# Substitutions in a minibinder against a Pseudomonas copper chaperone

The target was a copper chaperone from Pseudomonas.

Target sequence: MHVIKVIGMSCAHCVSAIEAAVLKVDNRARVEVDLQAGEVRIDSAEVAAPFRAAIEQAGYTVGD

Starting binder sequence: SSEELIRVLREAGVEDPEEVARVVLEFIRENASKYDSVADLYLAAVEVHDRYLRENGISLTMEEDIEAYRAMMRMVREEMQ

Computed backbone of the complex, before any changes:
């Protein structure tokens, strides 16, 4: 389970874009976006780094 | 499931939620074999849904859109399995 802080998630299309970016790294991942917390929660066997990179490439700032 | 999408749309006040869900489900079914990626089919289904609503003058709240998208993700996963 990875919890990634993401800045600038303010619309539904942001949610769908981030979910798609996560699924492109791991097609079997379970992803949940929490707009209130500004967090993306990912259940995957993959490490967190490629998910962070994919979210950034989609145009969002990943926090610490 | 399409039933979940219908429920979200009905609660949002959409006049014919079954029609919207049918358009989306038909798209997913017709295109599931053309995509290797859940992500790509999911985004395509979101676009079909959003375009249909826009063309019919339907606007959902952000929370309602997110719930609809989650329903569409489940529909996509069901059809690609």
């Amino acid at each position: 389970m990875h919890v990634i802080k993401v800045i600038g998630m303010s619309c539904a299309h942001c949610v769908s874009a981030i979910e798609a970016a996560v699924l492109k790294v791991d097609n079997r991942a379970r992803v949940e976006v929490d707009l209130q917390a500004g967090e993306v929660r990912i259940d995957s066997a993959e490490v967190a780094a490629p998910f962070r990179a994919a979210i950034e490439q989609a145009g969002y700032t990943v926090g610490d | 499931s399409s039933e979940e999408l219908i429920r979200v749309l009905r609660e949002a006040g959409v006049e014919d939620p079954e029609e919207v869900a049918r358009v989306v489900l038909e798209f997913i079914r017709e295109n599931a074999s053309k995509y290797d990626s859940v992500a790509d089919l999911y985004l395509a289904a979101v676009e079909v849904h959003d375009r249909y609503l826009r063309e019919n003058g339907i606007s959902l709240t952000m929370e309602e859109d997110i719930e609809a998208y989650r329903a569409m993700m489940r529909m996509v996963r069901e059809e690609m399995q």

All structures and all effects on binding were predicted by computation rather than measured.

## Round 1: p.Tyr42Leu and p.Met62Ile

With p.Tyr42Leu and p.Met62Ile, predicted binding went down from the starting design, which remained the baseline. Binder Tyr42, in helix 3, had rested against target Ser16 and hydrogen-bonded to Glu19. Binder Met62, in helix 4, had contacted target Ser10, Cys11, Ala12 and Leu35. The variant could not be placed reliably on the target, and the two effects were not separable.

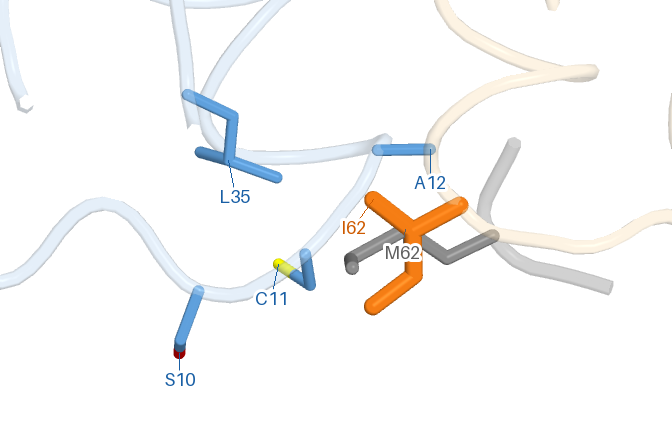
Binder p.Met62Ile, with the old side chain in gray, the new one in orange, and target Ser10, Cys11, Ala12 and Leu35 in blue. Here and below, any dashes link polar atoms that lie close in one sampled model; the discussion ignores those that don't recur across predictions.

## Round 2: p.Ala39Lys

Per the model, p.Ala39Lys probably impaired recognition of the target. Binder Ala39, in helix 3, had fitted against Ala20, Leu23 and Lys24 of the target helix. No dependable arrangement emerged for the variant, but a long, positive side chain plausibly suited neither the limited space nor the charge of target Lys24.

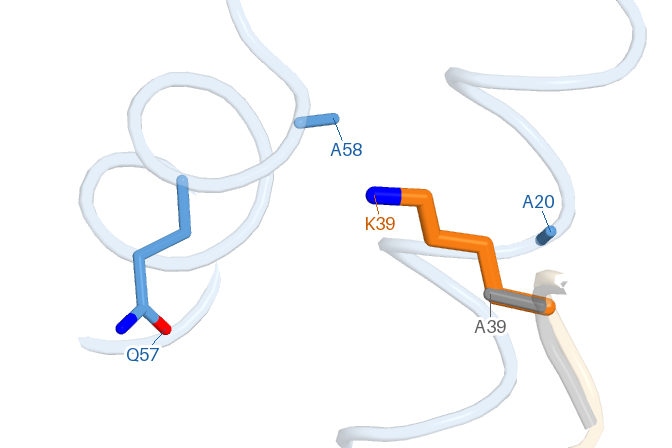
Binder p.Ala39Lys, with the old binder overlaid on the new pose, and target Ala20, Gln57 and Ala58.

## Round 3: p.Arg77Val

In the p.Arg77Val variant, predicted recognition was about equal to that of the baseline, which was retained. Binder Arg77, in helix 4, had hydrogen-bonded to the backbone of target Asn27 and Ala29 while lying near the similarly charged Arg30. Valine only grazed target Asn27, and the hydrogen bonds from binder Val38 to target Asn27 and binder Arg70 to target Val33 also disappeared. Relief of charge repulsion may have offset the lost bonds.

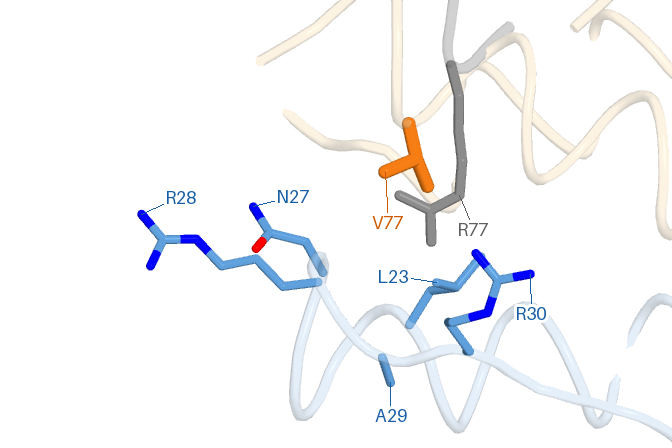
Binder p.Arg77Val with target Leu23, Asn27, Arg28, Ala29 and Arg30.

## Round 4: p.Met62Phe and p.Arg77Tyr

Predicted affinity after p.Met62Phe and p.Arg77Tyr stood below that of the baseline. Rigid aromatic rings replaced a flexible methionine beside target Ser10 to Ala12 and an arginine bonded to the target backbone. Either ring might have fitted poorly, but the modelled complex was too uncertain to show new contacts.

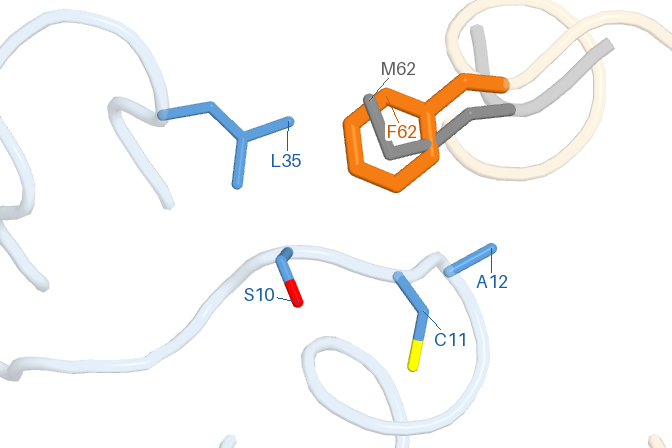
Binder p.Met62Phe with target Ser10, Cys11, Ala12 and Leu35.

## Round 5: p.Arg77Gln

The substitution p.Arg77Gln seemed to help predicted binding greatly, and the variant became the baseline. Glutamine kept the hydrogen bonds to the backbone of target Asn27 and Ala29 without bringing a positive charge near Arg30. Since valine had removed charge and bonds together to no net effect, the likely advantage was neutrality combined with hydrogen bonding.

Elsewhere, binder Val38 and Tyr42 gained packing against target Leu23, as did binder Met73 against target Glu19. Binder Ile66 lost contact with target Ala12, and binder Val38 and Arg70 lost their hydrogen bonds, as in round 3.

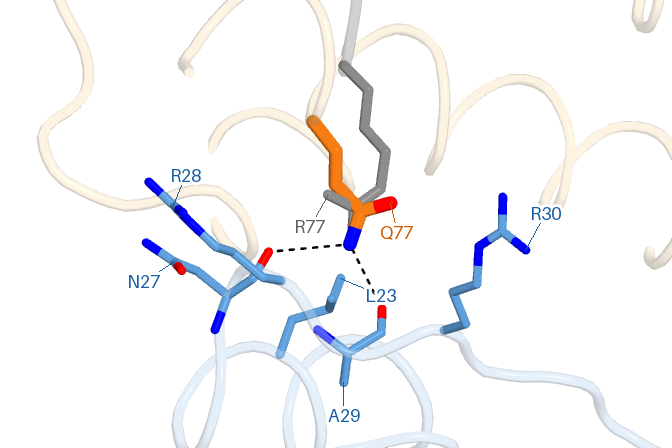
Binder p.Arg77Gln with target Leu23, Asn27, Arg28, Ala29 and Arg30.

## Round 6: p.Ala39Asp and p.Leu43Ile

Against the target, the variant with p.Ala39Asp and p.Leu43Ile was predicted to perform worse than the baseline. Binder residue 39 still met target Ala20, Leu23 and Lys24, binder residue 43 still met target Ser16 and Ala20, and binder Tyr42 newly reached target Ala20. The contacts therefore did not explain the decline. Partial burial of the aspartate and isoleucine's weaker preference for helices were both possible costs.

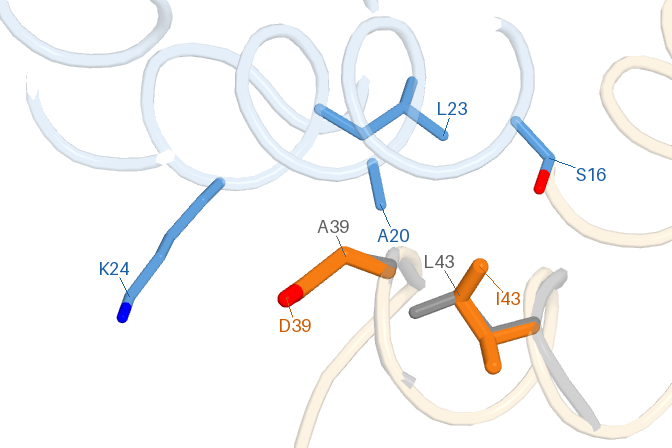
Binder p.Ala39Asp and p.Leu43Ile with target Ser16, Ala20, Leu23 and Lys24.

## Round 7: p.Asp36Glu and p.Tyr42Lys

With p.Asp36Glu and p.Tyr42Lys, computed binding fell sharply. Binder Asp36 lay in a loop without persistent target contact, whereas binder Tyr42 had packed against target Ser16, Glu19 and Leu23 and hydrogen-bonded to Glu19. The variant had no well-defined position on the target. Loss of the tyrosine was the likelier cause, although this round did not isolate it.

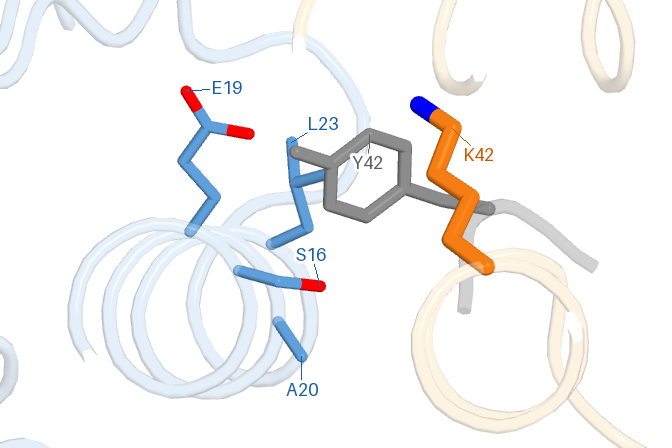
Binder p.Tyr42Lys with target Ser16, Glu19, Ala20 and Leu23.

## Round 8: p.Glu79Ala

According to the model, p.Glu79Ala probably left recognition of the target intact. Neither glutamate nor alanine at this helix 4 position of the binder engaged the target consistently, which fitted the neutral result. The substitution was not carried forward.

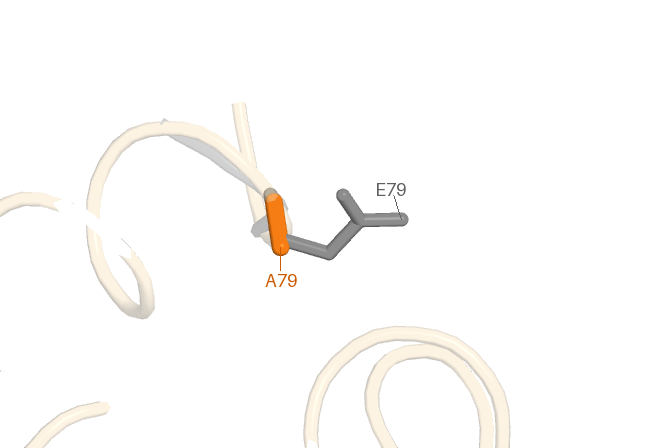
Binder p.Glu79Ala, with no target residue near enough to be drawn.

## Round 9: p.Val38Tyr and p.Ile66Tyr

In the variant with p.Val38Tyr and p.Ile66Tyr, predicted recognition was far poorer than in the baseline. Binder Tyr38, in helix 3, kept valine's contacts with target Leu23 and Asn27. Binder Tyr66, in helix 4, stayed against target Val15 but exchanged Leu35 for Val33, hydrogen-bonding to its backbone.

Binder Ala39 lost target Leu23 and binder Met62 lost target Ser10, while binder Tyr42 and Gln77 gained target Ala20 and Leu23, respectively. The larger rings may have shifted how both helices sat, though neither could be blamed individually.

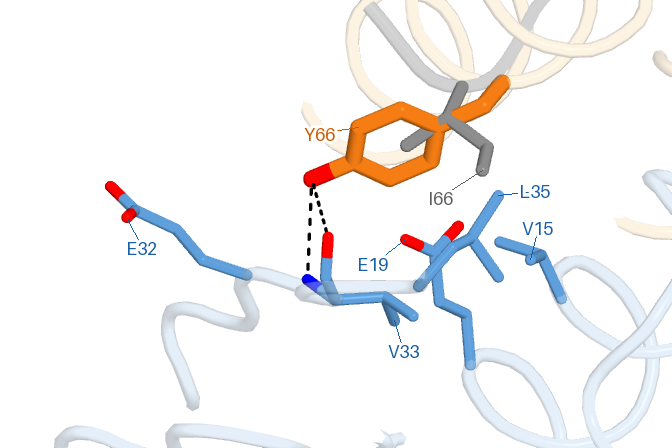
Binder p.Ile66Tyr with target Val15, Glu19, Glu32, Val33 and Leu35.

## Round 10: p.Arg70Trp

Modelled affinity after p.Arg70Trp stood below that of the baseline. Binder Arg70, in helix 4, had leaned on Glu32 in a target strand. Tryptophan kept that contact, reached target Val33 and hydrogen-bonded to target Glu19, while binder Tyr42 lost its packing against that glutamate. The bulky indole may thus have made its new contacts at the expense of a more useful one.

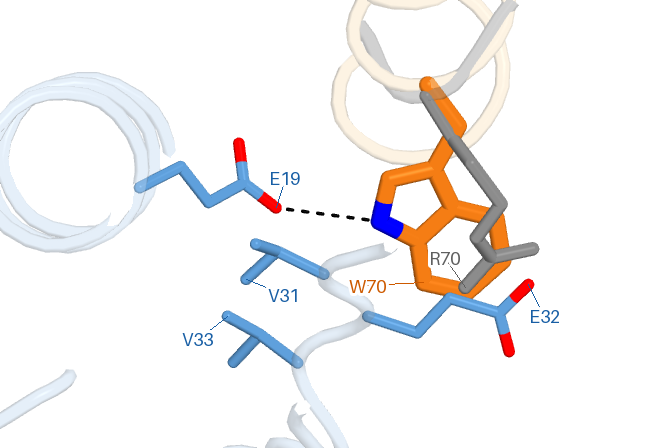
Binder p.Arg70Trp with target Glu19, Val31, Glu32 and Val33.

## Round 11: p.Glu63Val and p.Gln77Leu

Together, p.Glu63Val and p.Gln77Leu seemed to hurt predicted binding severely. Binder Glu63, in helix 4, had only brushed target Leu35 and Gln36, and valine made no lasting contact. Binder Leu77, lacking an amide side chain, lost the bonds to the backbone of target Asn27 and Ala29 and scarcely reached Asn27. Binder Tyr42 also lost target Leu23, while binder Ile66 regained target Ala12. The missing hydrogen bonds were the most plausible cause, though not an isolated one.

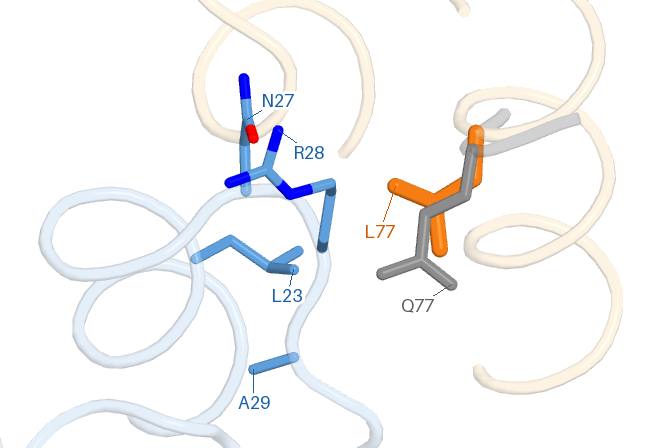
Binder p.Gln77Leu with target Leu23, Asn27, Arg28 and Ala29.

## Round 12: p.Leu43Asn

The p.Leu43Asn variant was predicted to perform worse against the target than the baseline. Binder Leu43, in helix 3, had covered target Ser16 and Ala20, whereas asparagine made only glancing contact with them. These small target residues apparently needed a larger, nonpolar partner to fill the space between the helices.

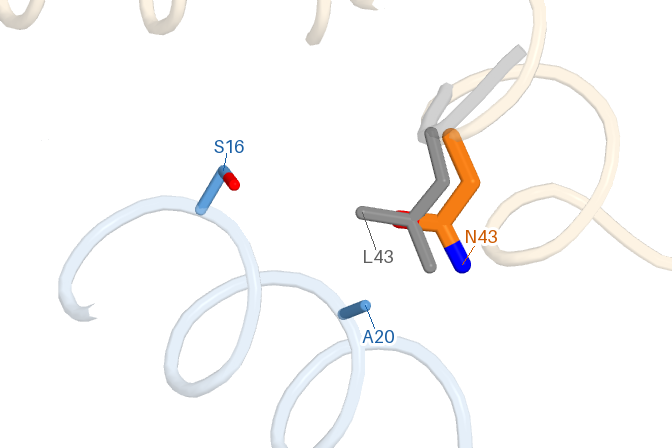
Binder p.Leu43Asn with target Ser16 and Ala20.

## Round 13: p.Tyr69Ala and p.Gln77Arg

With p.Tyr69Ala and p.Gln77Arg, predicted binding dropped steeply. Alanine removed a ring in binder helix 4 that had lain across target Ala12 and Ser16, and arginine reversed the favorable substitution of round 5. No reliable complex was obtained. Because the reversal alone could account for a large decline, the contribution of binder Tyr69 remained uncertain.

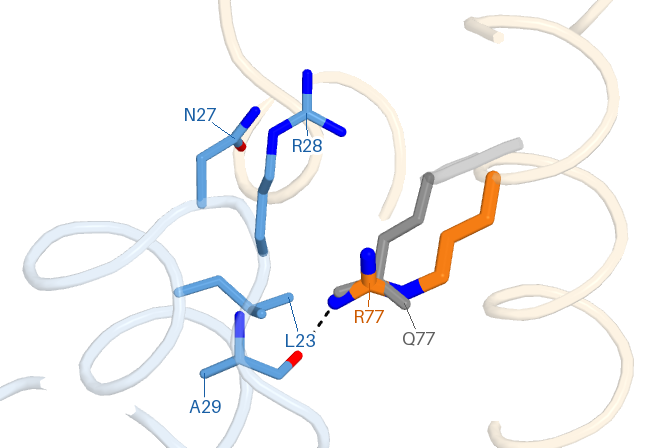
Binder p.Gln77Arg with target Leu23, Asn27, Arg28 and Ala29.

## Round 14: p.Tyr42Lys

Per the model, p.Tyr42Lys probably impaired recognition to a large degree. As in round 7, the binder's placement was uncertain, so lysine was sufficient for that effect without p.Asp36Glu. Although it could in principle pair with target Glu19, its flexible, charged chain apparently could not replace a ring spanning target Ser16, Glu19 and Leu23.

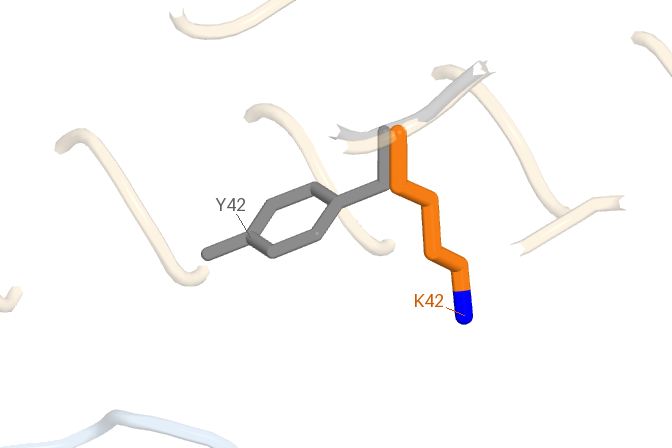
Binder p.Tyr42Lys, with the old binder overlaid on the new pose and no target residue near enough to be drawn.

## Round 15: p.Tyr42Leu

In the p.Tyr42Leu variant, computed recognition was much poorer than in the baseline. Leucine only skimmed target Glu19, Ala20 and Leu23, losing both the packing against Ser16 and the hydrogen bond to Glu19. Together with the lysine result, this suggested that neither hydrophobicity nor complementary charge sufficed, and that the site favored tyrosine's combination of ring, reach and hydroxyl.

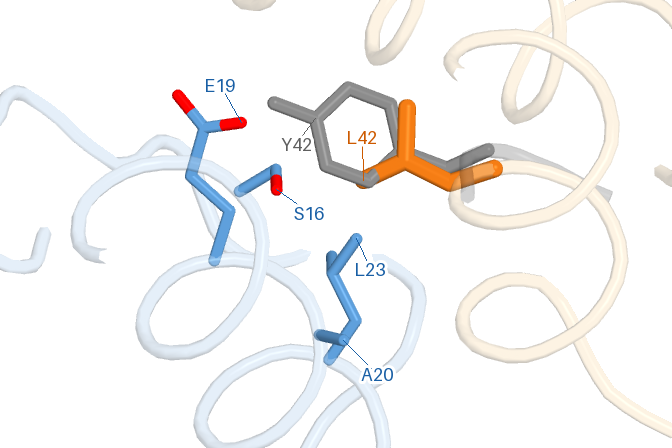
Binder p.Tyr42Leu with target Ser16, Glu19, Ala20 and Leu23.

## Round 16: p.Glu63Tyr and p.Met73Asn

Expected affinity after p.Glu63Tyr and p.Met73Asn stood below that of the baseline. Binder residue 63 remained in marginal contact with target Leu35 and Gln36. Binder Met73, in helix 4, had packed against target Glu19, Leu23 and Val31; asparagine kept Leu23 and hydrogen-bonded to Glu19 but no longer reached Val31.

Binder Tyr42, Arg74 and Gln77 gained target Ala20, Arg30 and Leu23, respectively, and binder Met62 lost target Ser10. Reduced nonpolar packing at binder position 73 may have outweighed the gains, but the substitutions were not tested separately.

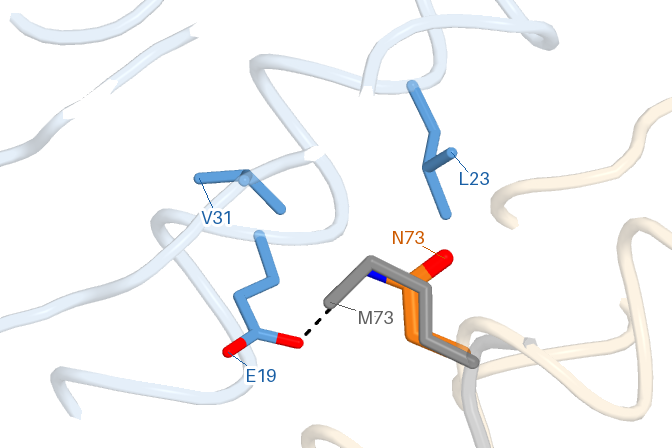
Binder p.Met73Asn with target Glu19, Leu23 and Val31.

## Round 17: p.Glu67Ala and p.Arg70Gly

The pair p.Glu67Ala and p.Arg70Gly seemed to help predicted binding, and both entered the baseline. Binder residue 67, in helix 4, had no persistent target contact before or after, and glycine gave up the contact between binder Arg70 and target Glu32. The contacts did not explain the improvement, and neither substitution could be credited alone.

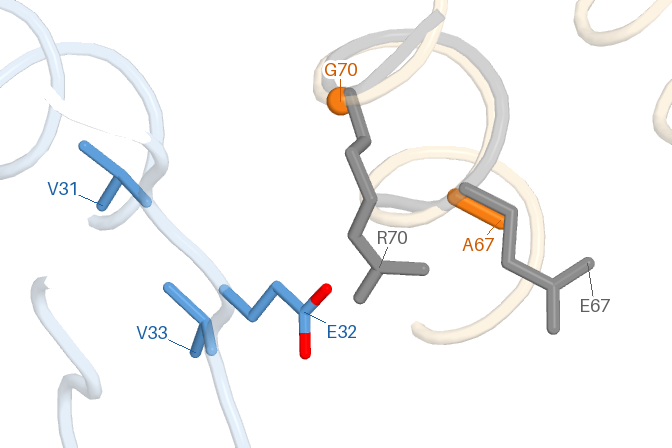
Binder p.Arg70Gly and p.Glu67Ala with target Val31, Glu32 and Val33.

## Final design and the target's preferences

The best design carried p.Glu67Ala, p.Arg70Gly and p.Arg77Gln. It was predicted to bind far better than the starting design, with a confidently modelled interface.

Final binder sequence: SSEELIRVLREAGVEDPEEVARVVLEFIRENASKYDSVADLYLAAVEVHDRYLRENGISLTMEEDIAAYGAMMRMVQEEMQ

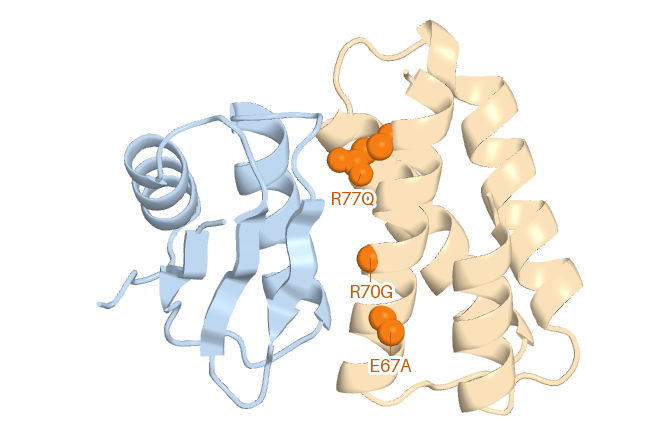
The final complex, with the target in pale blue, the binder in pale orange and side chains that differ from the start as orange spheres.

In binder helix 3, the predictions favored tyrosine at position 42, packed along target Ser16, Glu19 and Leu23 and hydrogen-bonded to Glu19. Beside it they favored a small residue at 39 and a nonpolar leucine at 43, with binder Val38 covering target Leu23 and Asn27.

In binder helix 4, the clearest preference was for a neutral amide at 77 that bonded to the backbone of target Asn27 and Ala29. Binder Met62, Ile66, Tyr69 and Met73 supplied nonpolar and aromatic packing, although each was changed only in a pair. Binder Asp65, against target Ala12, and binder Arg74, near the like charge of target Arg30, went untested.

The predictions argued against lysine at binder position 39, lysine or leucine at 42, asparagine at 43, tryptophan at 70, and arginine or a purely nonpolar residue in place of Gln77. Paired substitutions also cast doubt on aromatic rings at 38, 62 and 66. Overall, they favored preserving the existing packing and the hydrogen bonds of Tyr42 and Gln77 over adding bulk to make new contacts.